Student: The target is a bacterial MmcQ-like protein: MTKRQLINYCLEHYDCILDYPFDEVTAVMKLTANQKMFALIAERNESVYINLKCNPDEALILRDQFGCITEGYHMNKKHWNTVIQDGDVPFELVQTMMDNSYDLVKPKMKK

The starting binder is a nanobody, numbered sequentially along its chain: EVQLVESGGGLVQAGGSLRLSCVASGIIISLFVMAWYRQPPGNERDWVATIIGERTSYADSVKGRFTVSRDNAKNTLYLQMNSLEPEDTATYYCWDYKNKIWGQGTLVTVSS

A model of the two together, with the target as the first chain:
Amino acid sequence: MTKRQLINYCLEHYDCILDYPFDEVTAVMKLTANQKMFALIAERNESVYINLKCNPDEALILRDQFGCITEGYHMNKKHWNTVIQDGDVPFELVQTMMDNSYDLVKPKMKK
Amino acid sequence: EVQLVESGGGLVQAGGSLRLSCVASGIIISLFVMAWYRQPPGNERDWVATIIGERTSYADSVKGRFTVSRDNAKNTLYLQMNSLEPEDTATYYCWDYKNKIWGQGTLVTVSS
Repeated sequence: MTKRQLINYCLEHYDCILDYPFDEVTAVMKLTANQKMFALIAERNESVYINLKCNPDEALILRDQFGCITEGYHMNKKHWNTVIQDGDVPFELVQTMMDNSYDLVKPKMKK
Repeated sequence: EVQLVESGGGLVQAGGSLRLSCVASGIIISLFVMAWYRQPPGNERDWVATIIGERTSYADSVKGRFTVSRDNAKNTLYLQMNSLEPEDTATYYCWDYKNKIWGQGTLVTVSS
């Protein structure tokens, strides 16, 4: 998955906007409803990565199972994972992690 | 050696319910990222659902009708299927993302 493909996927499947709050190349996907980040998409050493929010216990499971899933770069390490797009994680799992991150960040329904 | 064994498939009328089981050996299922996939007759395998810890995610076609759960004491993953439709007819497989292991599958046939 390329950086553009990940950005386009988020824009097509979530009610979100694309922003560049830090520099010209670090894409941040923010929920339209509350402007909170649920995904950060960037490149490091010619590899694309995506930072996603995750419950701490589930983050540990993912990091233990997949070498390309690590503590979130420049993020709260308990609640954010980095997923490096180097081919070892099937997109369905990245999709699951994006769904989970979006759900964790979206406003909770009252009652 | 990691093994996954699915069961619980069968013939059911539209609107009915089934619960599929996937018994695992060689892994502790709660410490792994697990999924259900299905293969309709003459088609490719489609993703159904994933479980990571306590979090589940579902394909749009099954949301609200299917529920993944597990019983850690029995090392078993479940797929509860409600409001079954003929389009749900498929062989259902459990999947271990880390070890890349499929079970043998269990056939679900939903008659109209």

Tutor: Every gain, loss or lack of change described here, like every structure, is computed rather than measured.

Student: The first design edits the binder from I to V at position 52 and Y to F at position 97. I52 touches target E58, L62 and T96, and Y97 touches target F66 and P90. Does this variant hold on more tightly?

Tutor: Seemingly yes, by prediction, and it becomes the current lead. V52 meets target I61 and L62, while F97 keeps tyrosine's partners. Losing the hydroxyl may suit that nonpolar patch, but either edit could be responsible.

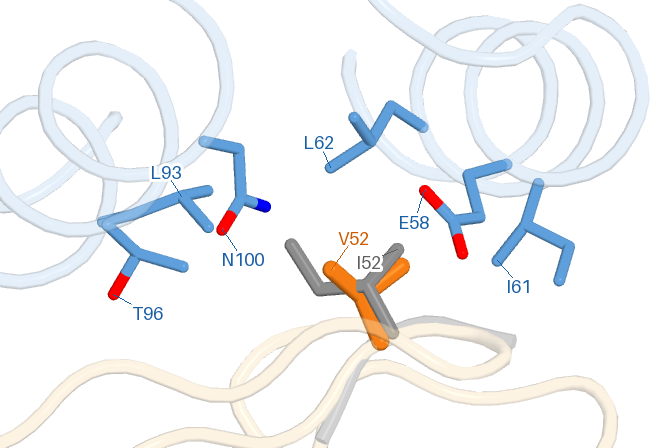
I to V at position 52, with the old side chain gray, the new orange, and target residues including E58, I61 and L62 blue. In every panel, a dashed line is a polar contact in that particular model; the discussion ignores those that don't recur across predictions.

Student: Next come T to H at position 50, V to L at 52 and G to F at 53. T50 hydrogen-bonds to target T96, V52 touches target I61 and L62, and G53 grazes target E58 and I61. What happens to affinity?

Tutor: Predicted affinity rises, and all three edits carry forward. In a shifted pose, H50 keeps the hydrogen bond and adds target E92 and L93, L52 reaches target T96 and M97, and F53 covers target E58, I61 and L62. Together, the larger side chains probably bury more helical surface.

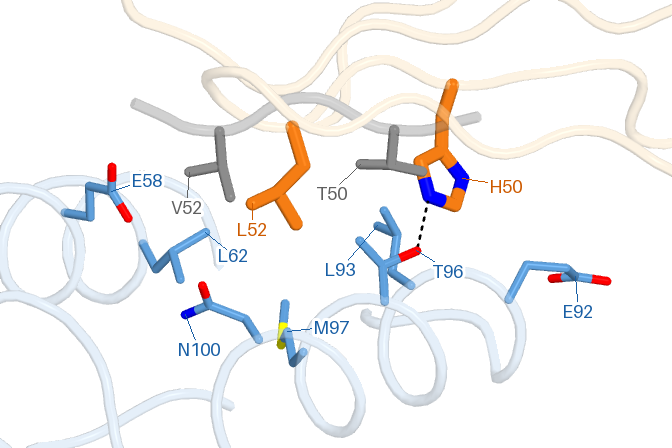
V to L at position 52 and T to H at 50, with target E92, L93, T96 and M97.

Student: Binder R55 touches target T96, hydrogen-bonds to N100 and forms a salt bridge with D103. Tell me whether R to L at position 55 affects binding.

Tutor: It seems to: modelled binding weakens, so the current lead stays. Leucine still touches target T96 and N100 but can make neither polar interaction, the likely cost.

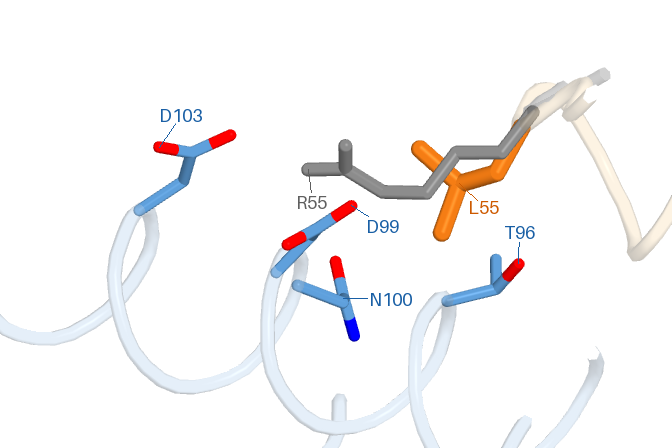
R to L at position 55, with target T96, N100 and D103.

Student: Take L to I at position 31, F to Q at 32 and H to F at 50. On the target, L31 grazes I61, F32 rests against Q65, and H50 meets E92, L93 and T96. Does this raise, lower or preserve binding?

Tutor: It lowers predicted binding sharply. I31 gains a backbone hydrogen bond to target Q65, but Q32 scarcely reaches that residue, and F50 cannot hydrogen-bond to target T96. That lost bond may matter, though it isn't isolated.

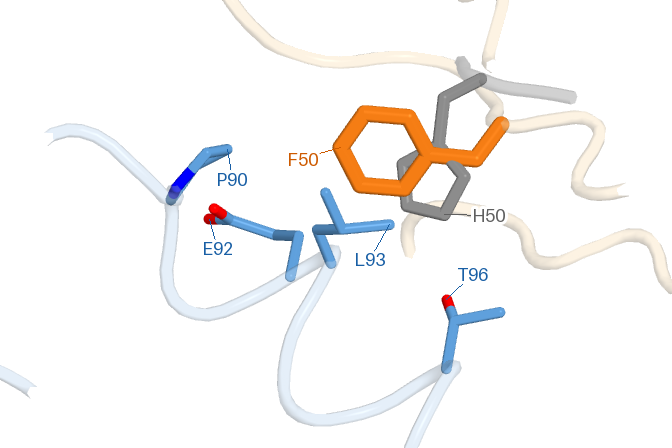
H to F at position 50, with target E92, L93 and T96.

Student: Binder F97 lies against target F66, P90 and L93. Does S in place of F at position 97 tighten the hold?

Tutor: Seemingly not; the predicted grip loosens greatly. Serine hydrogen-bonds to target Q65 and touches F66, but loses P90 and L93. New polar contacts apparently cannot replace the ring's packing.

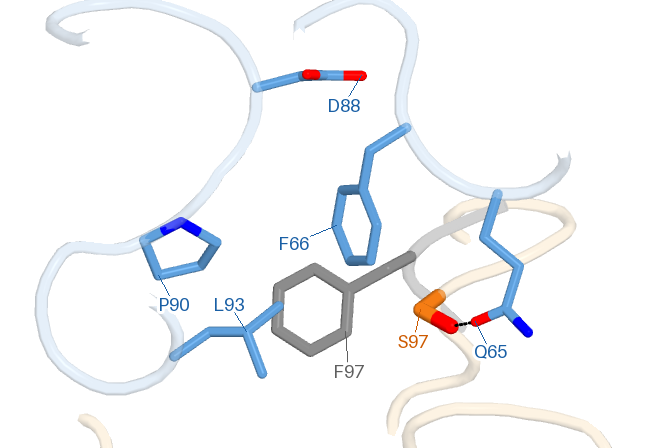
F to S at position 97, with target Q65, F66, P90 and L93.

Student: What happens with L to F at position 52, R to S at 55 and F to V at 97? On the target, L52 touches T96 and M97, R55 pairs with D103, and F97 covers the F66 patch.

Tutor: Computed affinity falls steeply. No reliable binding arrangement emerges, so contacts cannot explain the loss.

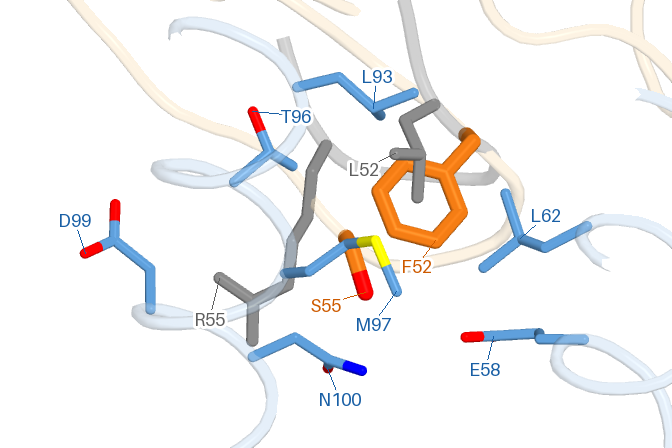
R to S at position 55 and L to F at 52, with target T96, M97 and N100.

Student: Binder K98 touches target Q65 and makes a salt bridge and a hydrogen bond with D64. Does K to E at position 98 affect binding?

Tutor: It seems to: predicted binding weakens greatly. Glutamate still touches target Q65 but puts a negative charge beside D64, probably turning attraction into repulsion.

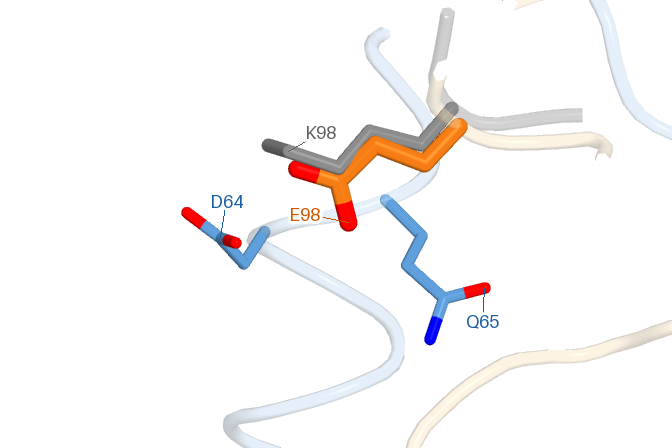
K to E at position 98, with target D64 and Q65.

Student: Binder F32 leans on target Q65, and binder S57 hydrogen-bonds to target T96. Indicate whether F to Q at position 32 with S to N at 57 raises, lowers or preserves binding.

Tutor: The pair raises predicted binding, giving a new current lead. Q32 only brushes target Q65, and N57 skims target E92, Q95 and T96. Binder R55 gains packing against target D103, but the contacts don't clearly explain the improvement.

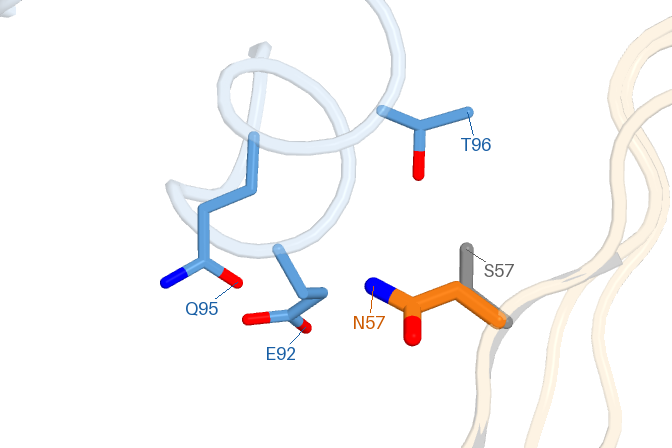
S to N at position 57, with target E92, Q95 and T96.

Student: Consider L to N at position 52, which touches target T96 and M97, and F to W at 97, on the target's F66 patch. Does this variant hold more tightly?

Tutor: Seemingly not; its modelled grip is far looser, with no dependable pose. Lost hydrophobic packing or an oversized ring could contribute, but both are guesses.

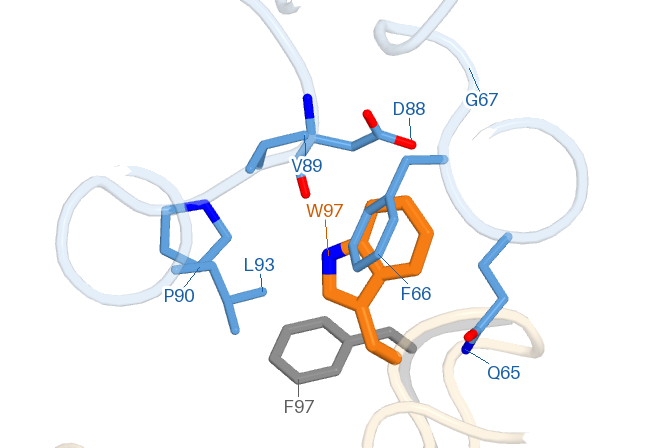
F to W at position 97, laid onto the earlier design's pose, with target F66, P90 and L93.

Student: Binder L31 only grazes target I61 and Q65. What happens to affinity with L to N at position 31?

Tutor: Predicted affinity rises, and the edit joins the current lead. Asparagine settles against target I61. A polar side chain may suit this lightly engaged spot better.

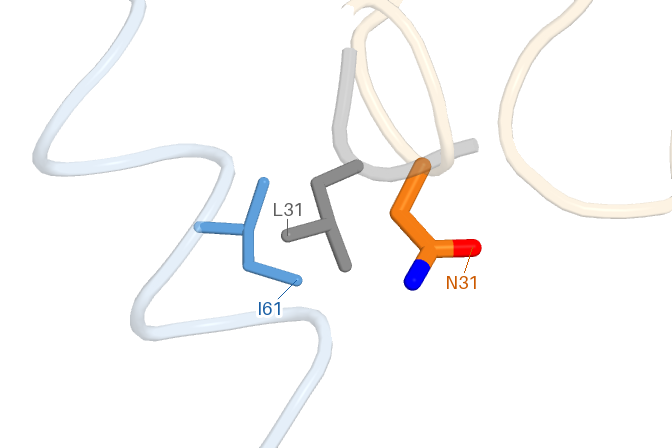
L to N at position 31, with target I61.

Student: Tell me whether V to P at position 33 with R to L at 55 affects binding. V33 touches target Q65, F66 and L93, its backbone hydrogen-bonding to Q65, while R55 bonds with target N100 and D103.

Tutor: It seems to: computed binding is far weaker. Proline, which lacks a backbone NH, loses the hydrogen bond and target L93, and leucine loses both polar links. Both edits plausibly contribute.

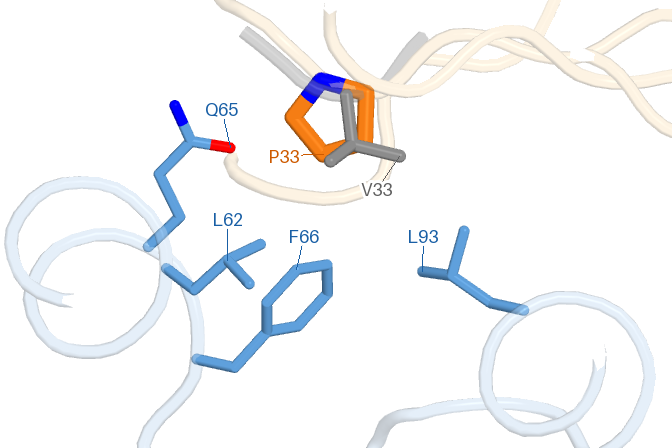
V to P at position 33, with target Q65, F66 and L93.

Student: Does R to L at position 55 alone raise, lower or preserve binding in the current lead, where R55 meets target T96, N100 and D103?

Tutor: It lowers predicted binding, again probably through the lost hydrogen bond and salt bridge. The drop is smaller than with proline included, suggesting that proline does harm of its own.

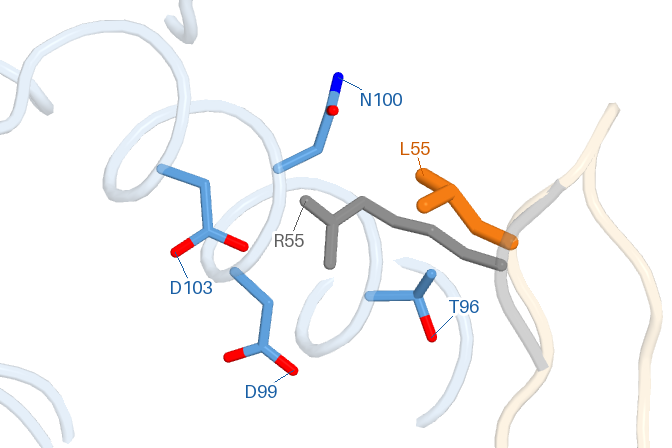
R to L at position 55, with target T96, D99, N100 and D103.

Student: Next are F to I at position 53, F to N at 97 and K to N at 100. On the target, F53 covers E58, I61 and L62, F97 covers the F66 patch, and K100 pairs with D88. Is the hold tighter?

Tutor: Seemingly not; the expected grip loosens greatly. Two rings and a charge go at once, and without a trustworthy pose their effects can't be traced.

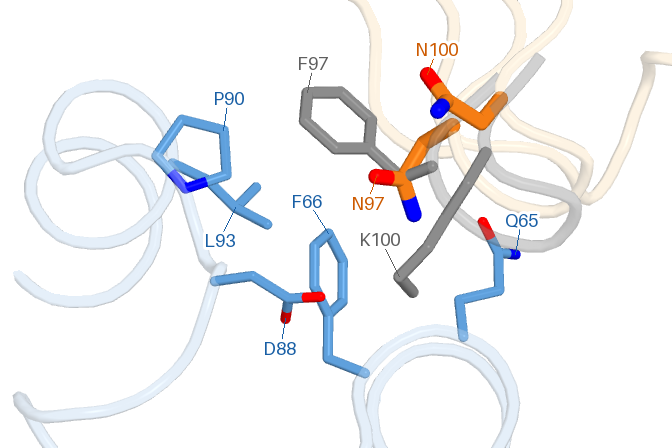
F to N at position 97 and K to N at 100, with target F66, D88 and P90.

Student: What happens with S to R at position 30, L to I at 52 and Y to R at 58? L52 touches target T96 and M97, and the other two have no lasting contact.

Tutor: Predicted affinity rises, making this the current lead. I52 adds target L62, and binder N31 gains a backbone hydrogen bond to target Q65. Neither arginine makes steady contact, though their charge might complement this acidic site. No edit can take sole credit.

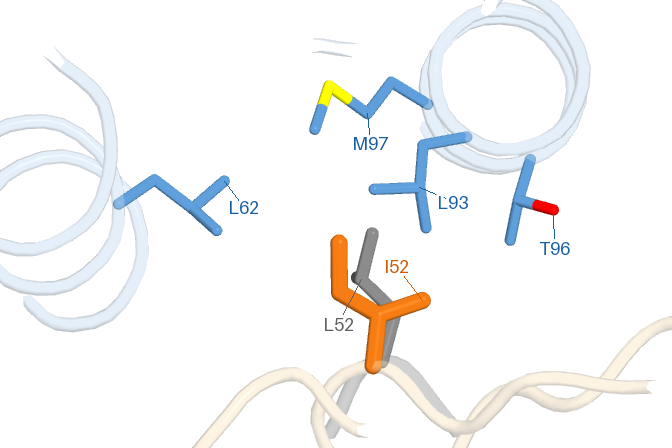
L to I at position 52, with target L62, T96 and M97.

Student: Binder F97 still meets target F66, P90 and L93. Tell me whether F to I at position 97 affects binding.

Tutor: It seems to: modelled binding weakens sharply. Isoleucine keeps only target F66, so being hydrophobic is apparently insufficient without the ring's shape and reach.

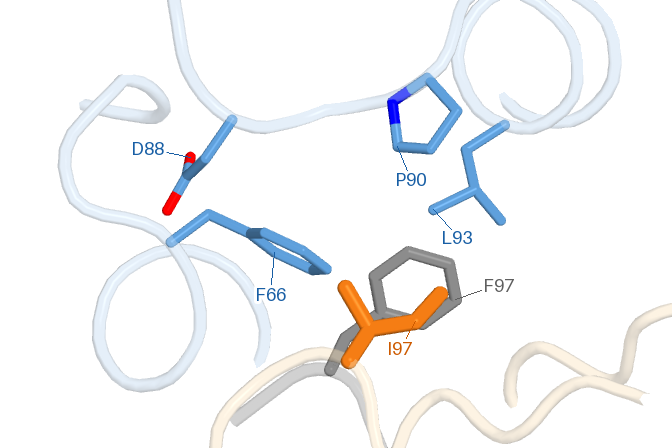
F to I at position 97, with target F66, P90 and L93.

Student: Take N to L at position 31, F to G at 53 and F to Y at 97. On the target, N31 meets I61 and Q65, F53 covers E58, I61 and L62, and F97 covers the F66 patch. Is binding raised, lowered or preserved?

Tutor: It is greatly lowered, by prediction. L31 and G53 hardly reach the target, while Y97 keeps phenylalanine's partners. That points toward the first two edits without clearing tyrosine.

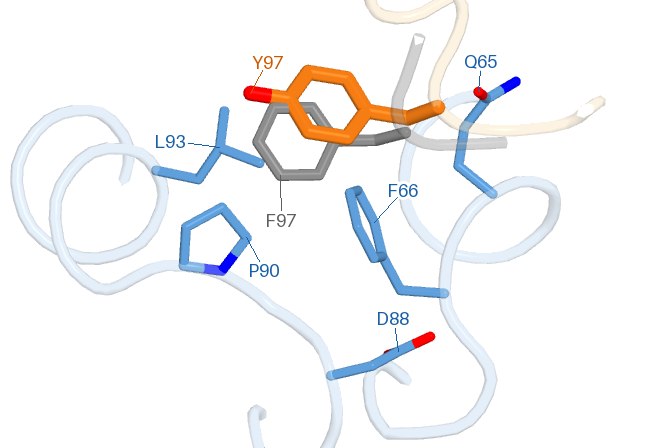
F to Y at position 97, with target F66, P90 and L93.

Student: From those same contacts, does N to K at position 31 with F to R at 53 tighten the hold?

Tutor: Seemingly not; the predicted grip is much looser. K31 loses target I61, and R53 trades target L62 for D57. Binder R55 also loses its salt bridge, so the pair may unsettle the wider interface.

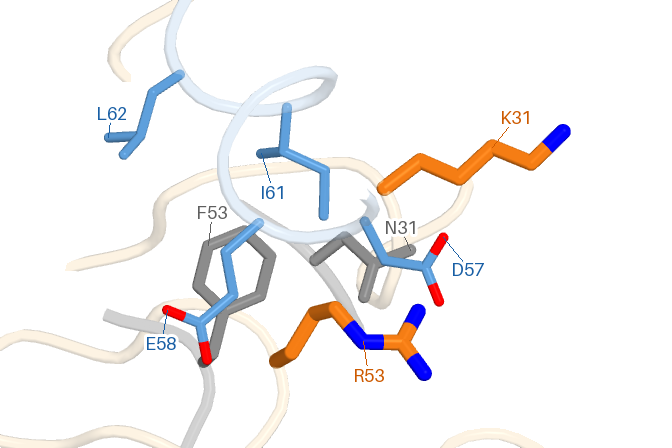
F to R at position 53 and N to K at 31, with target D57, E58, I61 and L62.

Student: What happens with Q to Y at position 32, F to Y at 53 and F to L at 97? Q32 brushes target Q65, and the rings cover the patches around target L62 and F66.

Tutor: Computed affinity falls steeply. Y32 rests against target Q65, but Y53 trades target L62 for D57, and L97 loses target L93. Poorer hydrophobic packing is a plausible shared cause.

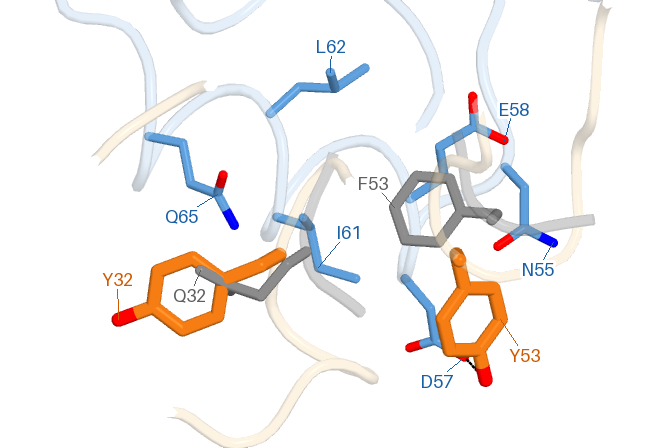
F to Y at position 53 and Q to Y at 32, with target D57, E58, I61 and Q65.

Student: Which design is best overall?

Tutor: The current lead, predicted to bind far better than the start. It carries R30, N31, Q32, H50, F53, N57, R58 and F97, with position 52 back to isoleucine: EVQLVESGGGLVQAGGSLRLSCVASGIIIRNQVMAWYRQPPGNERDWVAHIIFERTNRADSVKGRFTVSRDNAKNTLYLQMNSLEPEDTATYYCWDFKNKIWGQGTLVTVSS

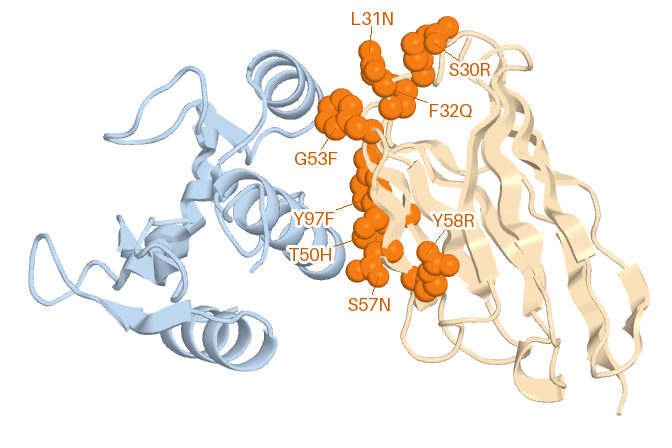
The whole final complex, with the target pale blue, the binder pale orange and side chains that differ from the start as orange spheres.

Student: What does this target want from a binder?

Tutor: The predictions favor well-fitted hydrophobic packing flanked by positive charges. In the binder's CDR3 loop, that means phenylalanine at 97 against target F66, P90 and L93, and lysine at 98 beside target D64. In CDR2, it means arginine at 55 for target N100 and D103. Single edits support all three, as well as asparagine at binder position 31 against target I61.

Combined edits suggest, less firmly, histidine at 50 bonding to target T96, isoleucine at 52 and phenylalanine at 53 around target L62, and valine at 33 with its backbone bonded to target Q65. Framework W47, never edited, rests against target E92.

In the binder, the predictions argue against removing the ring at 97, placing an acid at 98 or giving up arginine's polar links at 55, and probably against proline at 33 or replacing phenylalanine at 53.